A nanobody against glutaredoxin

One arginine stood out on the target, glutaredoxin. It projected from a helix, and a valine, a tyrosine and two serines of the starting nanobody gathered around it.

The target sequence: MPAIDIYTQPGCPYCIRAVRLLTQKGVPFNEINAPHGTPERAESTSRSGGRTTVPQIFIDNTPIGGCDDLMALERAGRLDTLLGKD

The starting binder: QVQLVESGGGLVQPGGSLRLSCAASRSFANALVAGWYRQAPGKERESVASHILGRIKDYADSVKGRFTISRDNAKNTVYLQMNSLKPEDTAVYYCTTLYRGEGRESWGQGTQVTVSS

A model of the two together, with the target as the first chain:
């Protein structure tokens, strides 16, 4: 079962979309509240190699990117494998 | 825009082997997926083998145990070793990549593999 972290903030539409997809997949994930100016946002930026926006998604500590990247993996039919559902 | 160039296709008898290569114009270090699709005449494209996040190898059931995906990051090249080839493996084989931030897969022009006795 892969470790999934997603950094979000309140009121973020892309965060809501990304969380909805992960929830629909039925896999456990760790949502980390990371508003601007918090240590959690700094952590997200460091782990992603300098990306300052949310959401930022990590699977087994590998940076996937944001909402658009997660959706691209889903469209390509690769996301279930990454989530350990195959 | 990444350019992907496949090579190594050809005509081979059943039970034979081929090794496909896909050279990329940029590093695979930021690739979420590098892999191979194939399309036989009159059929839809299907995924054959994928190297996901540089560590997870996923194969179509029809090729498991016969095909092996690998990559050489120093040469920006991904390979498909195809053993024990069957006539049903006849298809155009396409290299594909999905880079973080690009939103869609990039595709090569394809290389023909024909397995015929």
């Amino acid at each position: 079962m892969p470790a999934i972290d997603i950094y979000t903030q309140p009121g973020c539409p892309y965060c809501i979309r990304a969380v909805r997809l992960l929830t629909q997949k039925g896999v456990p994930f760790n949502e980390i509240n990371a508003p601007h100016g918090t240590p959690e946002r700094a952590e997200s930026t460091s782990r992603s190699g300098g990306r300052t926006t949310v959401p930022q998604i990590f699977i087994d500590n590998t940076p996937i990117g944001g909402c658009d990247d997660l959706m691209a993996l889903e469209r390509a039919g690769r996301l279930d494998t990454l989530l350990g559902k195959d | 825009q990444v350019q992907l160039v496949e090579s190594g296709g050809g005509l081979v008898q059943p039970g034979g082997s081929l090794r496909l290569s896909c050279a990329a114009s940029r590093s695979f270090a930021n690739a979420l997926v590098a892999g191979w699709y194939r399309q036989a005449p009159g059929k839809e494209r299907e995924s054959v083998a994928s190297h996901i996040l540089g560590r997870i190898k996923d194969y179509a059931d029809s090729v498991k145990g016969r095909f092996t995906i690998s990559r050489d990051n120093a040469k920006n090249t991904v390979y498909l070793q195809m053993n024990s080839l069957k006539p049903e493996d006849t298809a155009v084989y396409y290299c594909t990549t999905l880079y973080r931030g690009e939103g869609r897969e990039s595709w090569g022009q394809g290389t023909q593999v024909t397995v015929s006795s």

Every structure and effect here was computed rather than measured, with outcomes resting on how a predictive model rated the interface. Numbering runs sequentially along each chain, not by an antibody scheme.

That arginine was Arg78. Nearby, the target offered a nonpolar patch of Ile64, Leu73 and Leu82, bordered by Arg51, Asp60 and Asp69. Each variant was made from the best design so far, the incumbent, and every replacement was in the binder.

1. With valine in place of both Arg55 (CDR2) and Glu105 (CDR3), the binder was predicted to grip the target far less tightly. Arg55 had formed a salt bridge with target Asp60 and a hydrogen bond to Thr62, while Glu105 had rested on target Ala76. No reliable pose emerged, and neither replacement could be singled out.

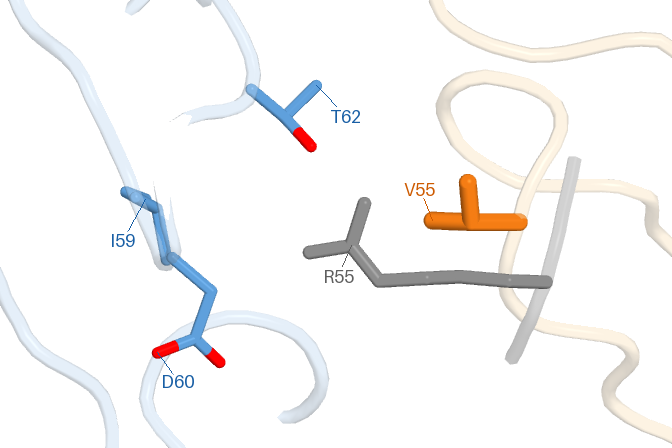
Valine in place of Arg55 near target Ile59, Asp60 and Thr62, with the old side chain gray, the new one orange and target residues blue. Dashes in these pictures mark polar contacts in a single prediction; the discussion ignores those that don't recur across predictions.

2. Tyrosine in place of Leu32 (CDR1), with isoleucine in place of Leu53 (CDR2), was expected to weaken binding. Both leucines had touched target Ile64, the first also reaching Leu73, the second Thr62 and Leu82. The model could not place this variant confidently; perhaps the patch was sensitive to side-chain shape.

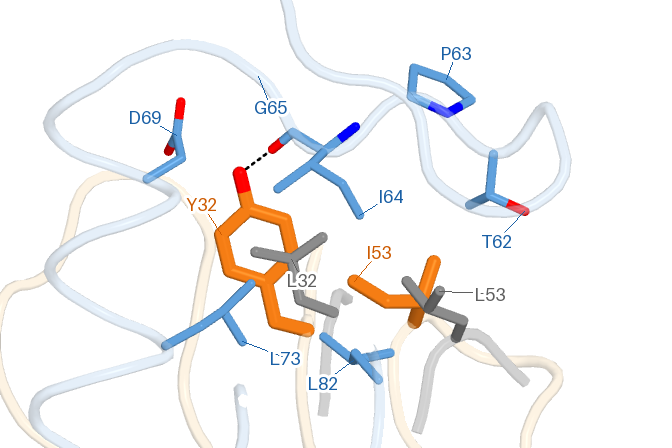
Tyrosine in place of Leu32 and isoleucine in place of Leu53, near target Thr62, Ile64, Leu73 and Leu82.

3. Here's what leucine in place of Arg55 did: it left predicted affinity about unchanged. The salt bridge and hydrogen bond gave way to glancing contact with target Ile59, Thr62 and Leu82, while binder Ile56 and Arg100 picked up contacts elsewhere. The salt bridge seemed dispensable, and the starting design stayed.

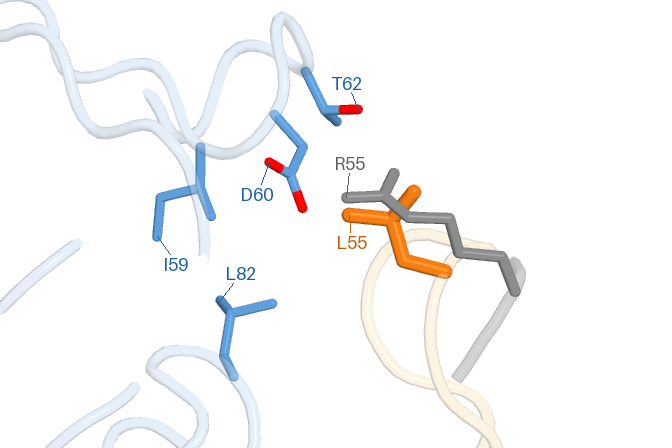
Leucine in place of Arg55, near target Ile59, Asp60, Thr62 and Leu82.

4. In this binder, isoleucine in place of Arg100 (CDR3) boosted predicted binding. The arginine had lain against target Ile64, Gly65 and Arg51, bringing two positive charges together. Isoleucine kept the Ile64 contact, probably suiting that nonpolar surface while relieving the repulsion. This became the incumbent.

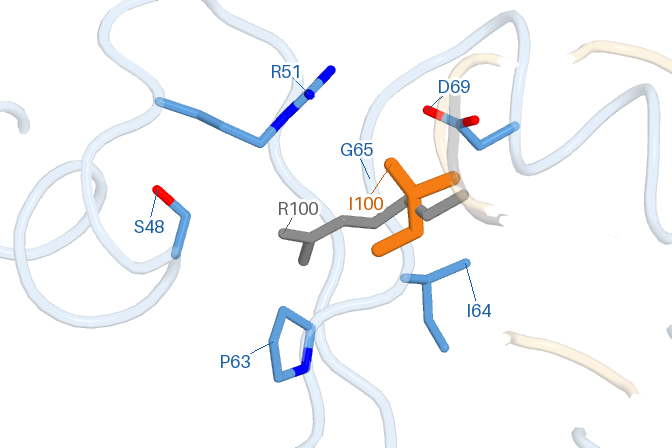
Isoleucine in place of Arg100, near target Arg51, Ile64, Gly65 and Asp69.

5. The variant with valine in place of Leu98 and serine in place of Gly101, both in CDR3, looked in the model like a far worse binder than the incumbent. Leu98 had covered target Ala72 and Leu73, and the Gly101 backbone had hydrogen-bonded to target Asp69. With no dependable pose, shorter reach and a stiffer loop were both possible causes.

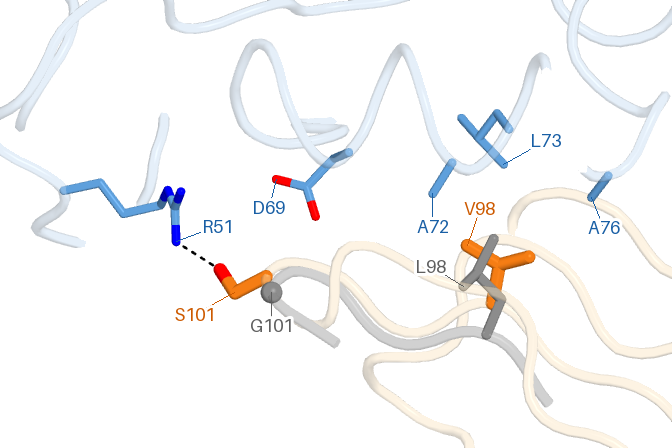
Valine in place of Leu98 and serine in place of Gly101, near target Asp69, Ala72 and Leu73.

6. Next came aspartate in place of both Ala29 (CDR1) and Glu102 (CDR3). This binder was computed to bind more strongly, and both replacements were carried forward. Position 29 made no steady contact before or after, and position 102 still only grazed target Asp69. Binder Ile52 gained contact with target Arg78, but the contacts did not really explain the improvement.

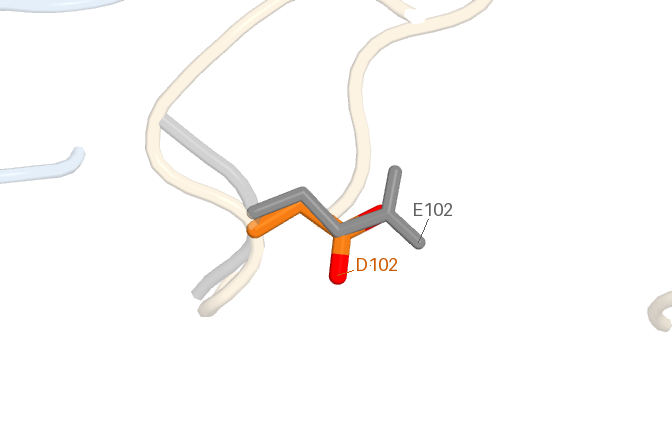
Aspartate in place of Glu102, with no target residue close enough to draw.

7. With glutamine in place of Leu98 and histidine in place of Tyr99, the binder was predicted to hold the target far less tightly, and it had no trustworthy pose. Tyr99 had merely brushed target Asp69, so the likelier cause, though untested alone, was a polar amide facing target Ala72 and Leu73.

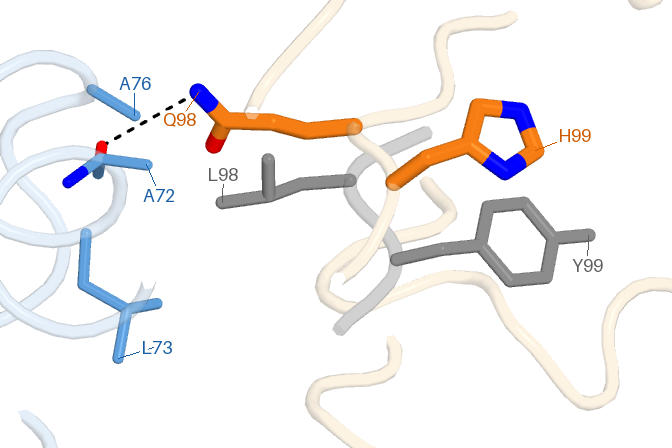
Glutamine in place of Leu98 and histidine in place of Tyr99, near target Ala72, Leu73 and Ala76.

8. Methionine in place of Val33 (CDR1), with lysine in place of Arg55, was expected to weaken binding. Methionine still lay against target Arg78, and lysine kept the hydrogen bond to target Thr62. Binder Asp58 even lost an unfavorable approach to target Asp86, so the contacts left the decline unexplained.

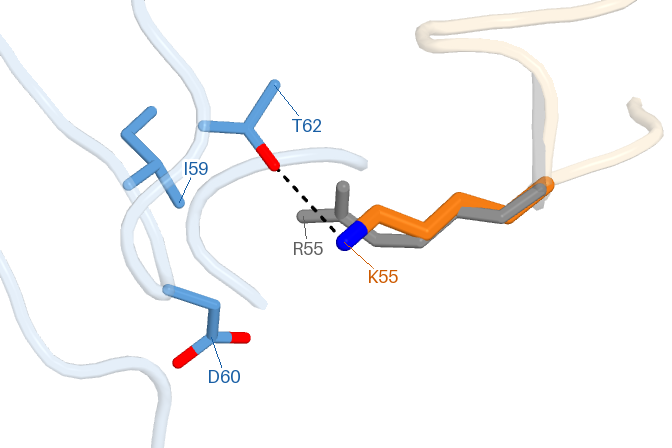
Lysine in place of Arg55, near target Ile59, Asp60 and Thr62.

9. Here's what arginine in place of Ile100 and aspartate in place of Arg104 (CDR3) did: they lowered predicted affinity. Position 104, previously without a steady partner, formed a salt bridge with target Arg75, and Arg100 hydrogen-bonded to the backbone of target Pro63 and Ile64. But positive charge was back beside target Arg51, plausibly outweighing those gains, and binder Ile52 lost touch with Arg78.

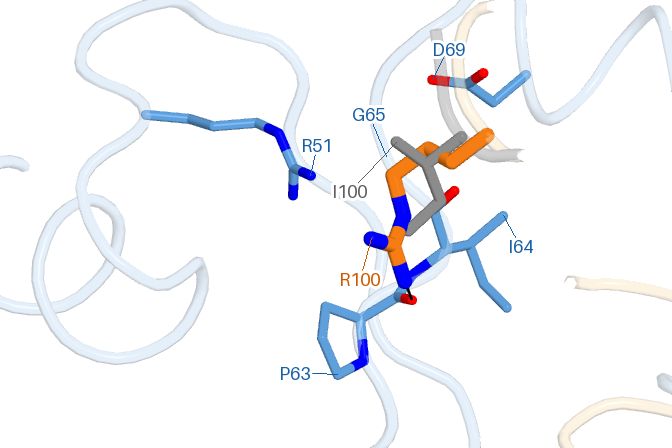
Arginine in place of Ile100, near target Arg51, Pro63, Ile64 and Asp69.

10. Glutamate in place of Leu32, with serine in place of Ile100, sharply reduced predicted binding. Both old side chains had rested on target Ile64. No convincing pose remained, perhaps because a charge and a small hydroxyl made poor cover for a nonpolar patch.

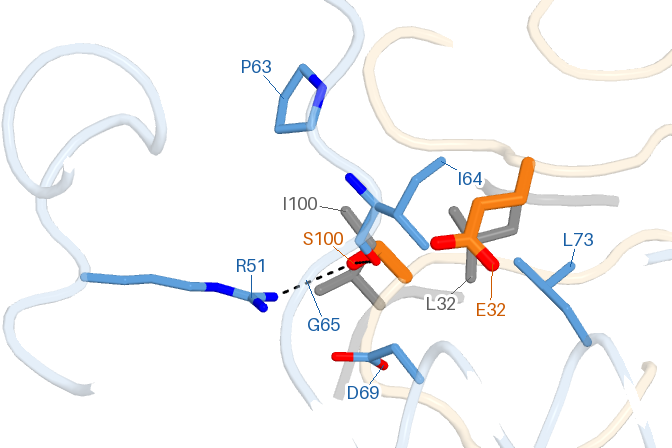
Glutamate in place of Leu32 and serine in place of Ile100, near target Arg51, Ile64 and Leu73.

11. The variant with threonine in place of Gly101 looked in the model like a far worse binder. The backbone hydrogen bond to target Asp69 survived, so the contacts offered no cause. The loop may have needed glycine's small size or backbone freedom, which would also fit variant 5.

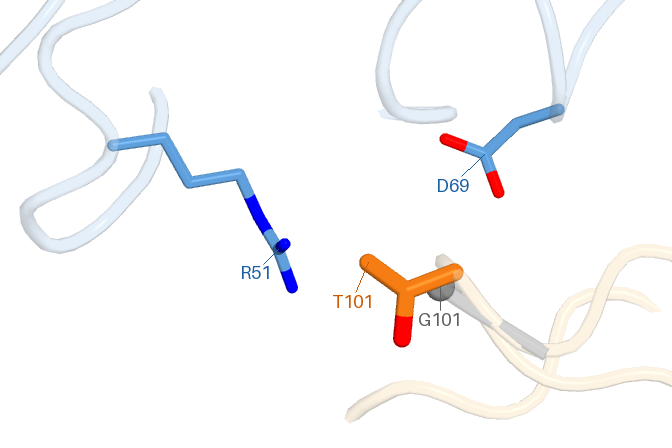
Threonine in place of Gly101, near target Arg51 and Asp69.

12. Then came leucine in place of Ile52 (CDR2), with aspartate in place of Arg104. This binder was computed to bind more strongly and became the incumbent. Leucine kept the contacts with target Thr81 and Leu82 but not Arg78, while Asp104 only skimmed target Arg75. A better fit or a friendlier charge could have helped; the two were not separated.

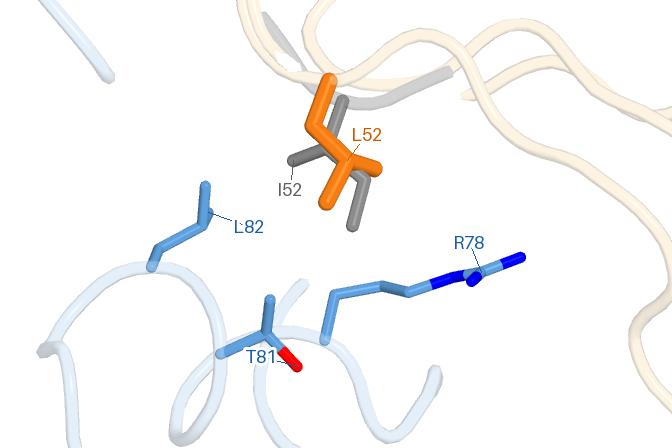
Leucine in place of Ile52, near target Arg78, Thr81 and Leu82.

13. With tryptophan in place of Val33 and glutamine in place of Gly103 (CDR3), the predicted grip was far looser. Position 33 still met target Arg78, and the backbone at 103 still bonded to target Arg75. However, binder Leu98 came away from target Ala72 and Leu73, and Ile100 from Gly65, as though added bulk had propped the interface open.

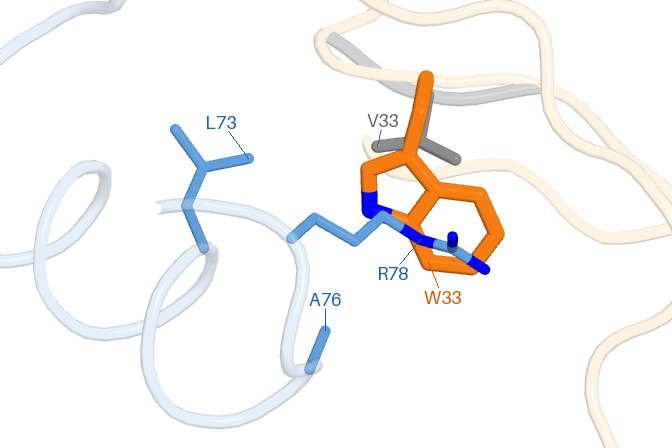
Tryptophan in place of Val33, near target Leu73, Ala76 and Arg78.

14. Glutamate in place of Leu32, with proline in place of Asp58 (CDR2), was expected to weaken binding greatly, and the pose was uncertain. Asp58 had only lightly touched target Arg78 and Thr81. A charge facing target Ile64 and Leu73 was again suspect, though proline could also have distorted the backbone.

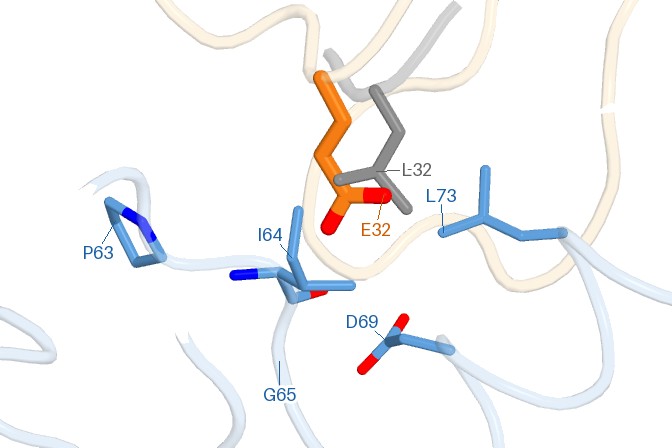
Glutamate in place of Leu32, near target Ile64, Asp69 and Leu73.

15. Here's what lysine in place of Arg55 and arginine in place of Gly103 did: they kept predicted affinity about level, and the incumbent stayed. Lysine retained the hydrogen bond to target Thr62, and its backbone partner there became Asp60 instead of Ile59. Position 103 still bonded to target Arg75. This tolerance pointed toward position 33 as the trouble in variants 8 and 13.

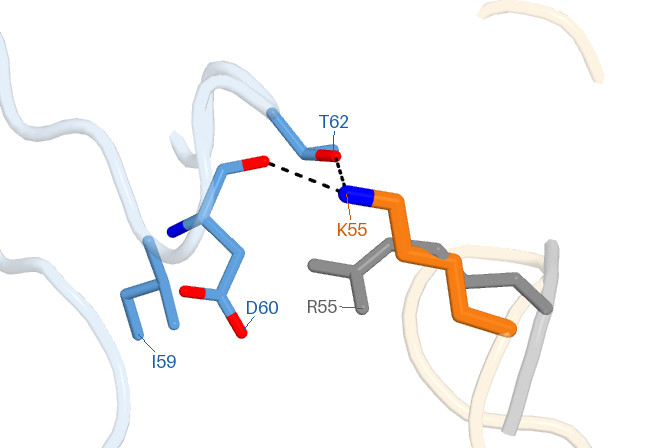
Lysine in place of Arg55, beside target Ile59, Asp60 and Thr62.

16. In this binder, tyrosine in place of Ile100 greatly reduced predicted binding. Isoleucine had by now nestled among target Arg51, Ile64, Gly65 and Asp69. Tyrosine traded Asp69 for packing and a backbone hydrogen bond at target Pro63, and binder Glu105 gained a salt bridge with Arg78. The new bonds did not account for the drop; perhaps the ring was too large.

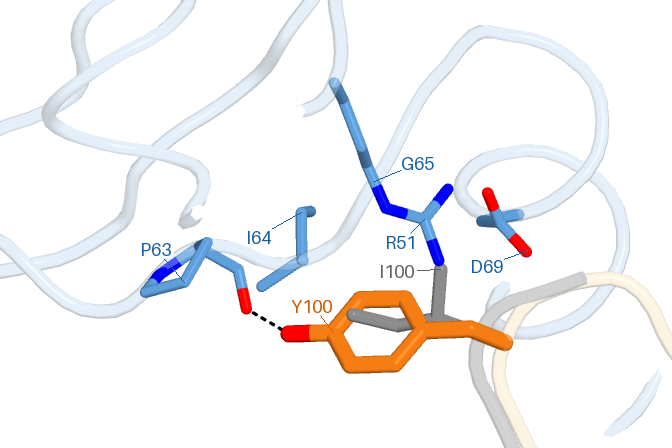
Tyrosine in place of Ile100, near target Arg51, Pro63, Ile64 and Gly65.

17. The variant with phenylalanine in place of Leu32 and glutamate in place of Asp58 looked in the model like a far worse binder. Phenylalanine added target Asp69 to the leucine's contacts. Glutamate bonded to target Arg78 and Thr81 but approached the like-charged Asp86. Meanwhile binder Ser47 lost its hydrogen bond to Arg78, and Ile100 left Gly65, suggesting that the larger side chains disturbed the fit.

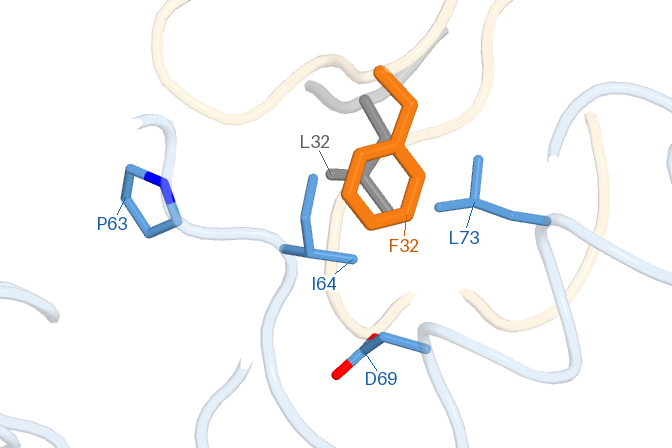
Phenylalanine in place of Leu32, near target Pro63, Ile64, Asp69 and Leu73.

18. Next was leucine in place of Ser50 (CDR2), with glutamine in place of Ile100. This binder was computed to bind more weakly. Target Arg78 lost hydrogen bonds from both Ser50 and Ser47, gaining leucine packing and a salt bridge with binder Asp58. Glutamine bonded to target Arg51 and the Pro63 backbone but gave up Gly65 and Asp69. Either exchange might have been responsible.

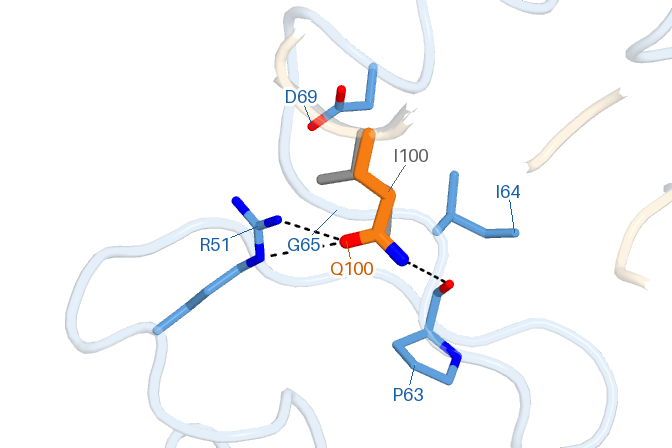
Glutamine in place of Ile100, near target Arg51, Pro63, Ile64 and Gly65.

19. With proline in place of Leu52 and threonine in place of Ile100, the binder was predicted to grip far less tightly, and no pose was well defined. Proline may have bent CDR2 away from target Thr81 and Leu82, while threonine offered target Ile64 less nonpolar surface.

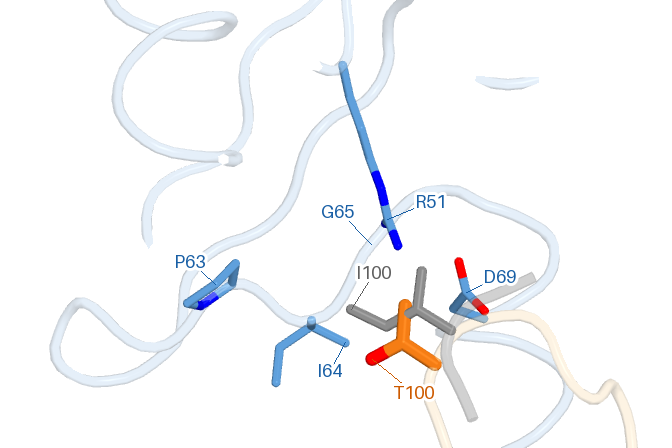
Threonine in place of Ile100, near target Arg51, Ile64, Gly65 and Asp69.

The overall best was variant 12, carrying Asp29, Leu52, Ile100, Asp102 and Asp104. It was predicted to bind far better than the starting design, with a confidently modelled interface.

Its sequence: QVQLVESGGGLVQPGGSLRLSCAASRSFDNALVAGWYRQAPGKERESVASHLLGRIKDYADSVKGRFTISRDNAKNTVYLQMNSLKPEDTAVYYCTTLYIGDGDESWGQGTQVTVSS

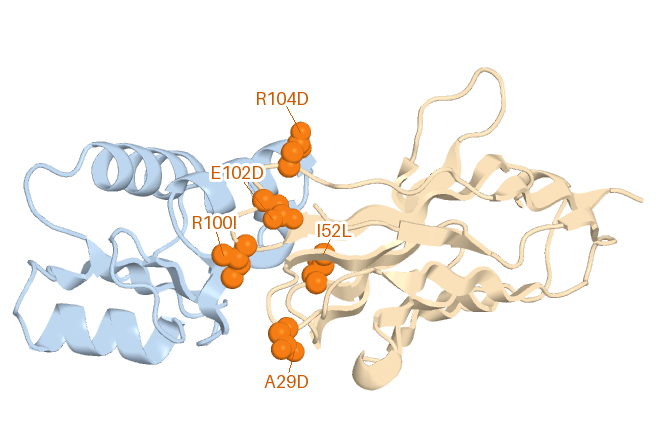
The whole final complex, with the target pale blue, the binder pale orange and the side chains that differ from the start as orange spheres.

So what did this target want? The predictions favored a compact cradle for its Arg78: packing from binder Val33, and hydrogen bonds from Ser50 and the framework residues Tyr37 and Ser47. They favored aliphatic cover for its nonpolar surface, with binder leucines at 32, 52, 53 and 98 spanning target Ile64, Ala72, Leu73 and Leu82, and isoleucine at 100 beside target Ile64 and Arg51.

In CDR3 they favored glycine at 101, its backbone bonded to target Asp69. Binder positions 55 and 103 held hydrogen bonds to target Thr62 and Arg75 but appeared tolerant of other side chains. Aspartates at 29, 102 and 104 accompanied gains without individual proof.

The clearest things to avoid, each tested alone, were arginine or tyrosine at 100 and threonine at 101. Paired replacements also argued against bulk at 32 or 33, polar groups on the nonpolar patch, and proline in CDR2. Throughout, the predictions seemed to favor a close fit over extra salt bridges and hydrogen bonds.